User: The target is a nucleotide-binding universal stress protein of the UspA family from Halohasta, possibly just one domain of it. The binder is a nanobody.

Target sequence: MTSDELLSRPVVPISGPEDAEATYNALVAHTDPADCRPLVLHVIVDTEGSDSINAQYQHANDACEQFKSRAAADGMIVGTEIRYGKPVSETIIDVAEEYNGSSIVFCSRDDGAWFDLLLGGVRTALITKSKRPVVMLPVDEDY

Starting nanobody: QVQLVESGGGLVQPGRSLRLSCAASGYTISKRIMAWYRQAPGKQRELVASISSEGRAGYADSVKGRFTISRDNGKNTVYLQMNSLKPEDTAVYYCNVMGTDYWGQGTQVTVSS

Where is the site?

Model: It spans the target's strand T80 to Y84, helix residues including I53, N54, Y57, K68, D94 and E98, and a nearby loop. Numbering runs sequentially along each chain, without an antibody scheme. All structures here, and whether each edit helps or hurts binding, are computed, with no measurement to confirm them.

User: The first trial is S50L in CDR2. The serine hydrogen-bonds to target N54 and lies against Y57. What happens?

Model: It ranks worse than the start, with no reliable placement on the target. Leucine lacks the hydroxyl and adds bulk, and either could matter.

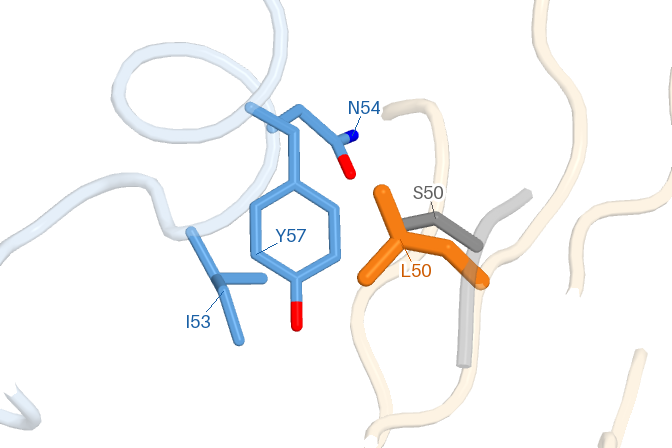
Binder edit S50L near target I53, N54 and Y57, with the old side chain gray, the new one orange and target residues blue. Dashes in these pictures mark polar contacts in a single prediction; the discussion ignores those that don't recur across predictions.

User: What about R56E with G58F, both in CDR2? R56 forms a salt bridge with target D46, contacts I53 and Y84, and hydrogen-bonds to Y84. G58 only grazes I53 and N54.

Model: Predicted binding is far weaker, and the pose is uncertain. Glutamate could repel D46 and phenylalanine could crowd the helix, but this trial cannot separate them.

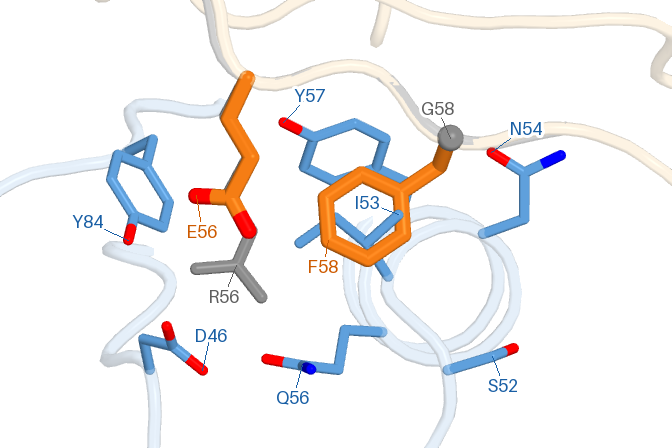
R56E and G58F laid onto the earlier pose, near target D46, I53, N54, Y57 and Y84.

User: And G58Y alone, replacing that glycine beside target I53 and N54?

Model: The calculation strongly disfavors it and finds no convincing pose. There may be no room for a ring, or the backbone may need glycine's flexibility.

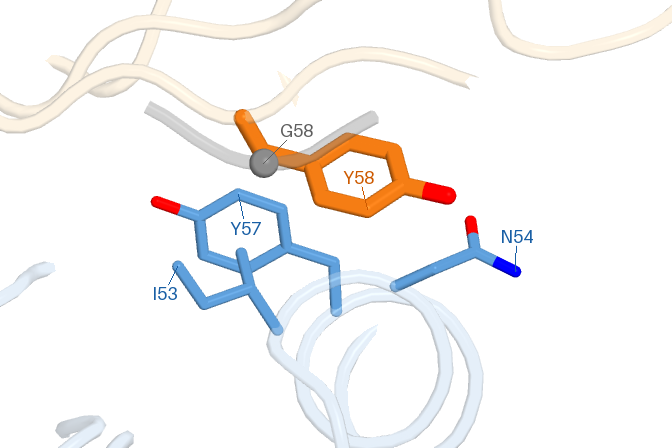
G58Y beside target I53, N54 and Y57.

User: R32V is in CDR1. The arginine rests on target E81 and forms salt bridges with E81 and E98, close to the like-charged R83.

Model: This ranks far worse, without a dependable pose. Short, uncharged valine cannot pair with either glutamate, which probably outweighs any relief from repulsion by R83.

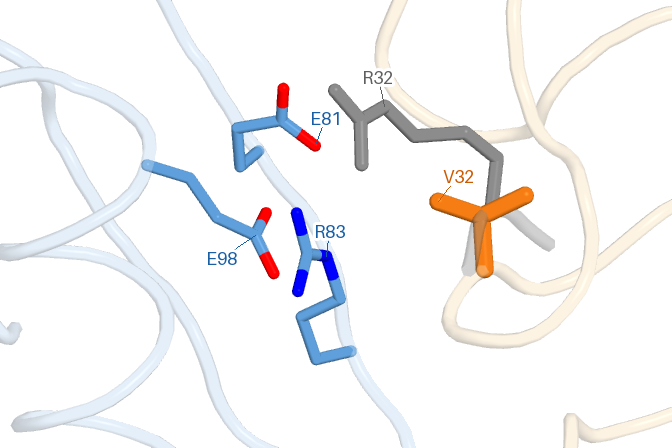
R32V with target E81, R83 and E98.

User: In CDR3, how do T100I and D101G fare together? T100 brushes target T80, while D101 pairs with K68 and sits near the like-charged E65.

Model: They are heavily disfavored by the calculation, and placement is unresolved. Losing the K68 salt bridge is a plausible cause, though the isoleucine may contribute.

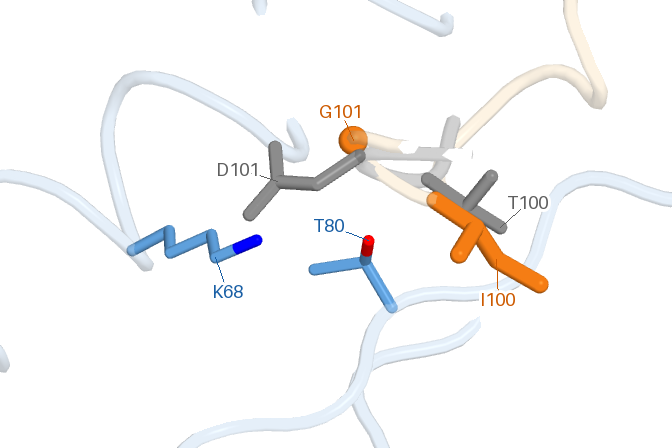
T100I and D101G laid onto the earlier pose, near target K68 and T80.

User: What about G99S? This CDR3 glycine makes a backbone hydrogen bond to target T80.

Model: Predicted binding is much weaker, with no trustworthy pose. The backbone may approach the strand so closely, or bend so particularly, that even serine fits poorly.

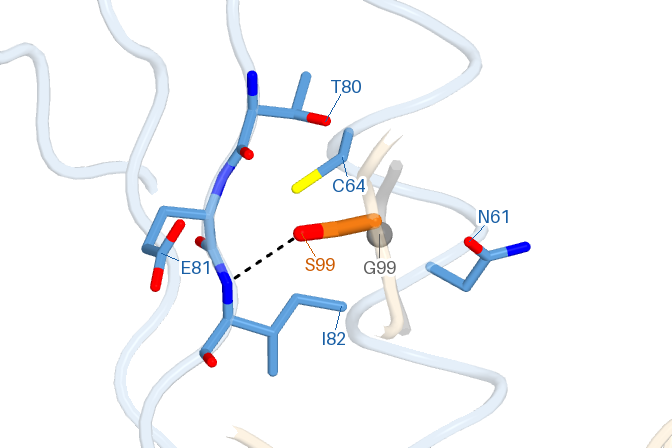
G99S among target N61, C64, T80, E81 and I82.

User: Y59S changes a CDR2 residue whose backbone hydrogen-bonds to target N54.

Model: It ranks about the same, so the start remains the running best. S59 only skims N54, and binder K31 loses its backbone bond to target R83. Neither those bonds nor the ring appears decisive here.

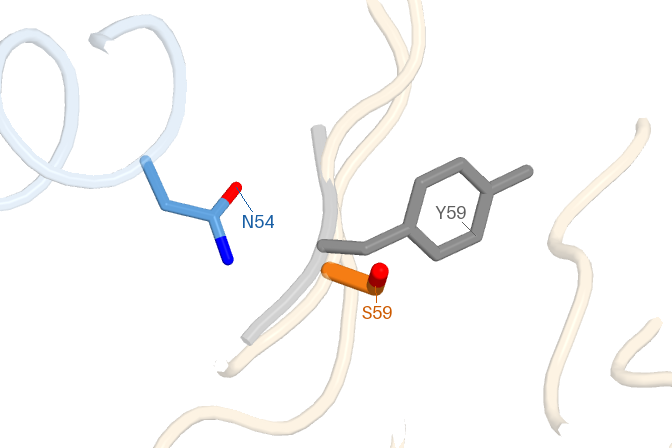
Y59S beside target N54.

User: Next come R32K and S52V. R32 bridges target E81 and E98, and binder S52, in CDR2, sits against target Y84.

Model: The pair ranks better and becomes the running best. K32 keeps both salt bridges, still near R83, and V52 stays against Y84. Binder L47 gains contact with target Y57, binder M98 adds a backbone-to-backbone hydrogen bond with I82, and D101 is no longer close to E65. Valine may suit the aromatic surface better than serine, but neither edit can be credited alone.

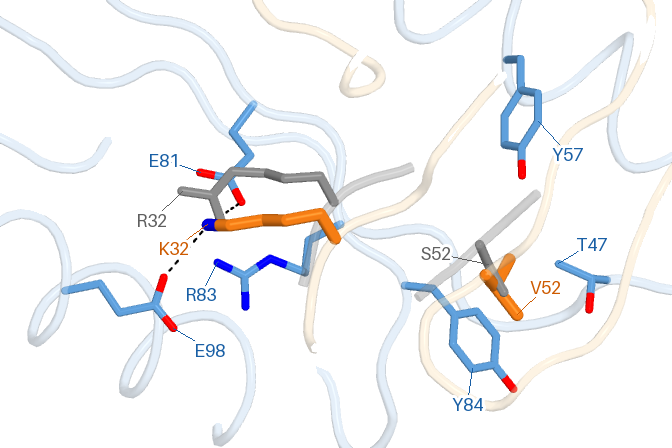
R32K and S52V with target T47, Y57, E81, R83, Y84 and E98.

User: On that design, what does G99L do? The glycine still bonds to target T80.

Model: It ranks far worse and yields no reliable pose. As with serine, a side chain here probably disturbs the approach to the strand.

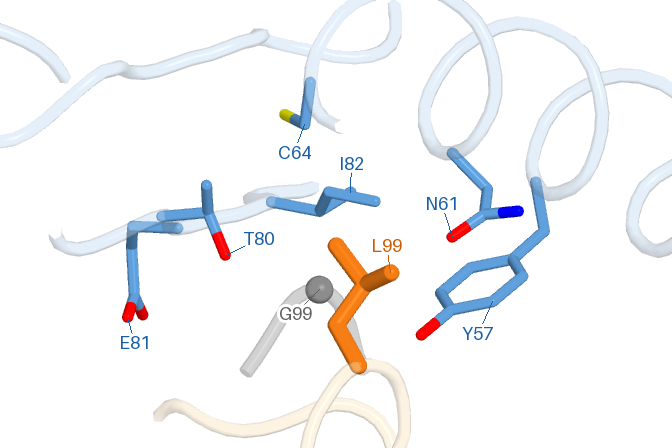
G99L among target Y57, N61, C64, T80, E81 and I82.

User: How about I33F with G58A? I33, in CDR1, nestles against target Y57, I82, R83 and Y84. G58 lightly touches I53.

Model: The calculation strongly disfavors the pair, leaving its placement uncertain. Phenylalanine may overfill the space around I33, although losing G58 could also be responsible.

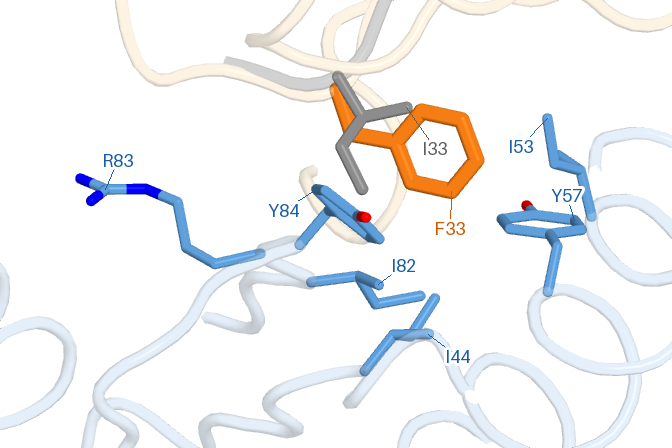
I33F among target I44, I53, Y57, I82, R83 and Y84.

User: And K31L with I33V? K31, in CDR1, forms a salt bridge with target E98, and I33 has those same neighbors.

Model: Predicted binding is far weaker, with no credible pose. Leucine removes a charge pair and valine may underfill the hydrophobic patch; their shares are unknown.

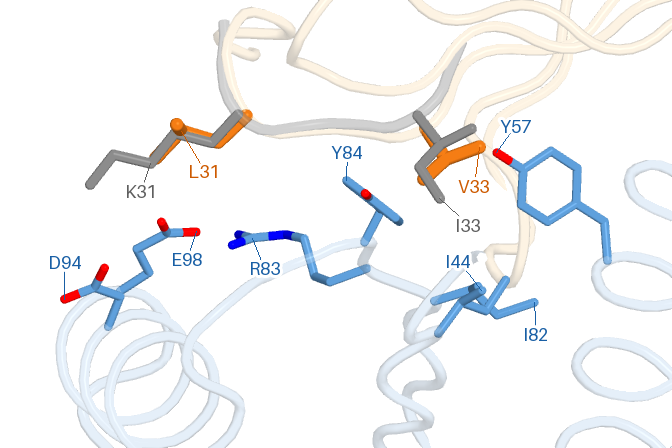
K31L and I33V with target I44, Y57, I82, R83, Y84, D94 and E98.

User: What about K31R with D101N? The old residues form salt bridges with target E98 and K68, respectively.

Model: This ranks worse. R31 pairs with D94 instead and makes a backbone hydrogen bond to R83, while N101 holds no lasting contact. The lost K68 pairing may explain it, but an effect of arginine cannot be excluded.

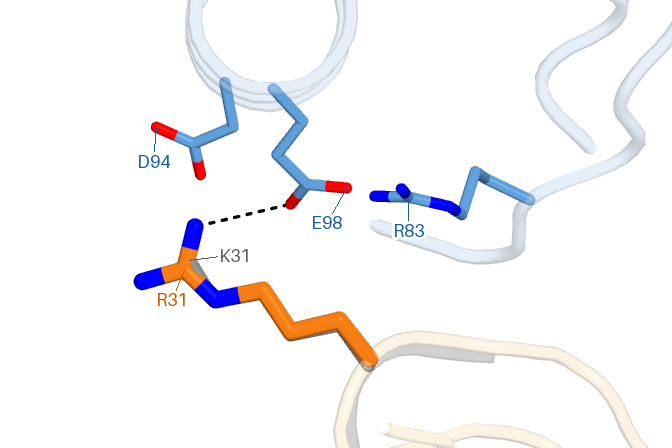
K31R near target R83, D94 and E98.

User: V52L alters the valine lying against target Y84.

Model: It is favored by the calculation and becomes the running best. L52 reaches target T47, I53 and Y57 as well as Y84, so the longer hydrophobic side chain probably fills the space between helix and strand better. Binder K31 gains a salt bridge with D94, binder K64 gains one with target D51, and T100 settles against E81. Binder L47 loses contact with Y57.

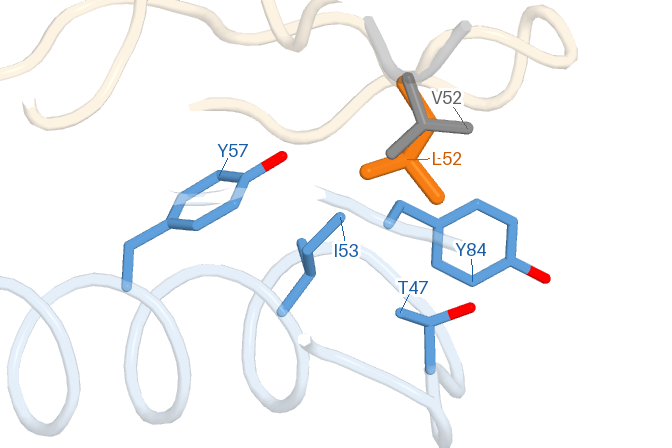
V52L with target T47, I53, Y57 and Y84.

User: What happens with Y27L in CDR1? The tyrosine makes only glancing contact with target E81.

Model: Predicted binding is stronger, and this is now the running best. L27 has no persistent target contact, so the contacts do not explain the gain.

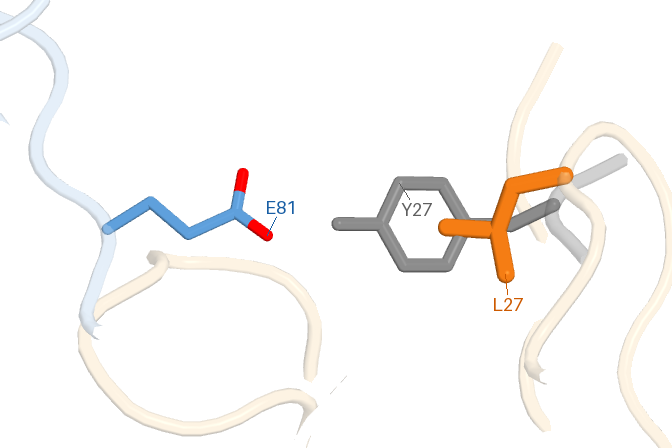
Y27L near target E81.

User: Consider M98V with G99L in CDR3. M98 contacts target Y57 and I82 and bonds backbone to backbone with I82. G99 bonds to T80.

Model: The variant ranks far worse. V98 lies against T80, E81 and I82, without the Y57 contact or backbone bond, and L99 hardly reaches T80. Binder K31 switches from D94 to E98, K32 loses E98, and S50 moves its hydrogen bond from Y57 to N54. Losing both CDR3 bonds to the strand probably matters, but M98V is not isolated.

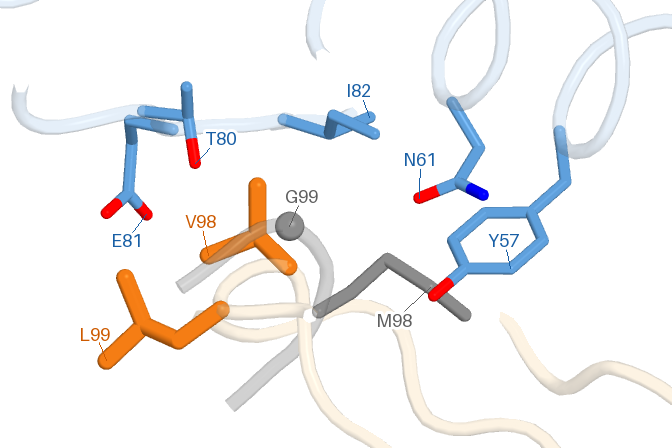
M98V and G99L with target Y57, N61, T80, E81 and I82.

User: And G99L alone on the running best, where the glycine bonds to target T80?

Model: Predicted binding is much weaker, and no dependable pose emerges. Leucine thus appears costly here even with M98 intact.

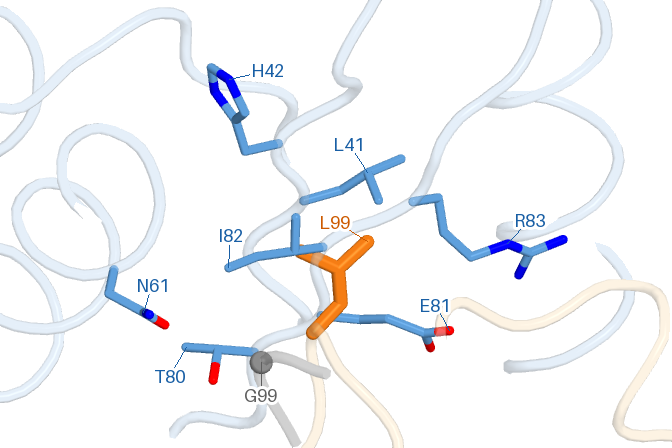
G99L laid onto the earlier pose, near target N61, T80, E81, I82 and R83.

User: Which design is best overall?

Model: The one carrying Y27L, R32K and S52L, the last reached through valine. It ranks far better than the start, with moderate confidence in its predicted interface.

Final sequence: QVQLVESGGGLVQPGRSLRLSCAASGLTISKKIMAWYRQAPGKQRELVASILSEGRAGYADSVKGRFTISRDNGKNTVYLQMNSLKPEDTAVYYCNVMGTDYWGQGTQVTVSS

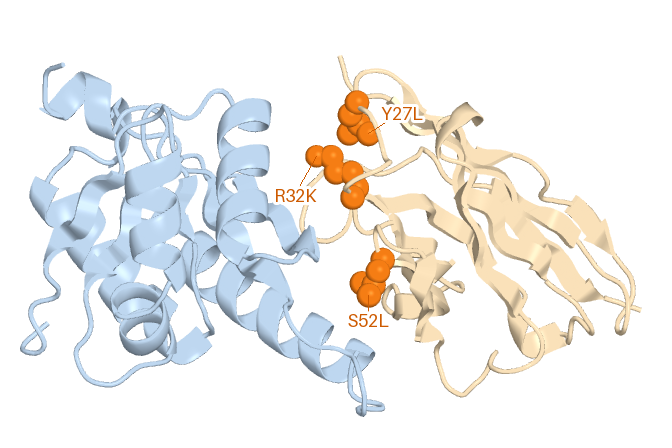
The final complex, with the target pale blue, the binder pale orange and side chains that differ from the start as orange spheres.

User: What does this target want from a binder?

Model: The predictions favor a hydrophobic center bordered by charge pairs. Binder I33, L52 and M98 cover the patch formed by target Y57, I82 and Y84, with leucine preferred over valine at 52. In CDR3, the backbones of M98 and G99 bond to target I82 and T80, and glycine is favored at 99 over both serine and leucine.

At the edges, they favor a positive side chain at binder 32 for target E81 and E98. They also support keeping binder K31 near D94 and E98, D101 opposite K68, and R56 bonded to Y84, though those positions, like 33 and 98, change only in paired edits. Binder S50 offers a small polar group to the target helix. Position 59 tolerates serine, and leucine is favored at 27 for unclear reasons.

The changes to avoid, by these predictions, are a side chain at 99, a ring at 58, leucine at 50 and an uncharged residue such as valine at 32.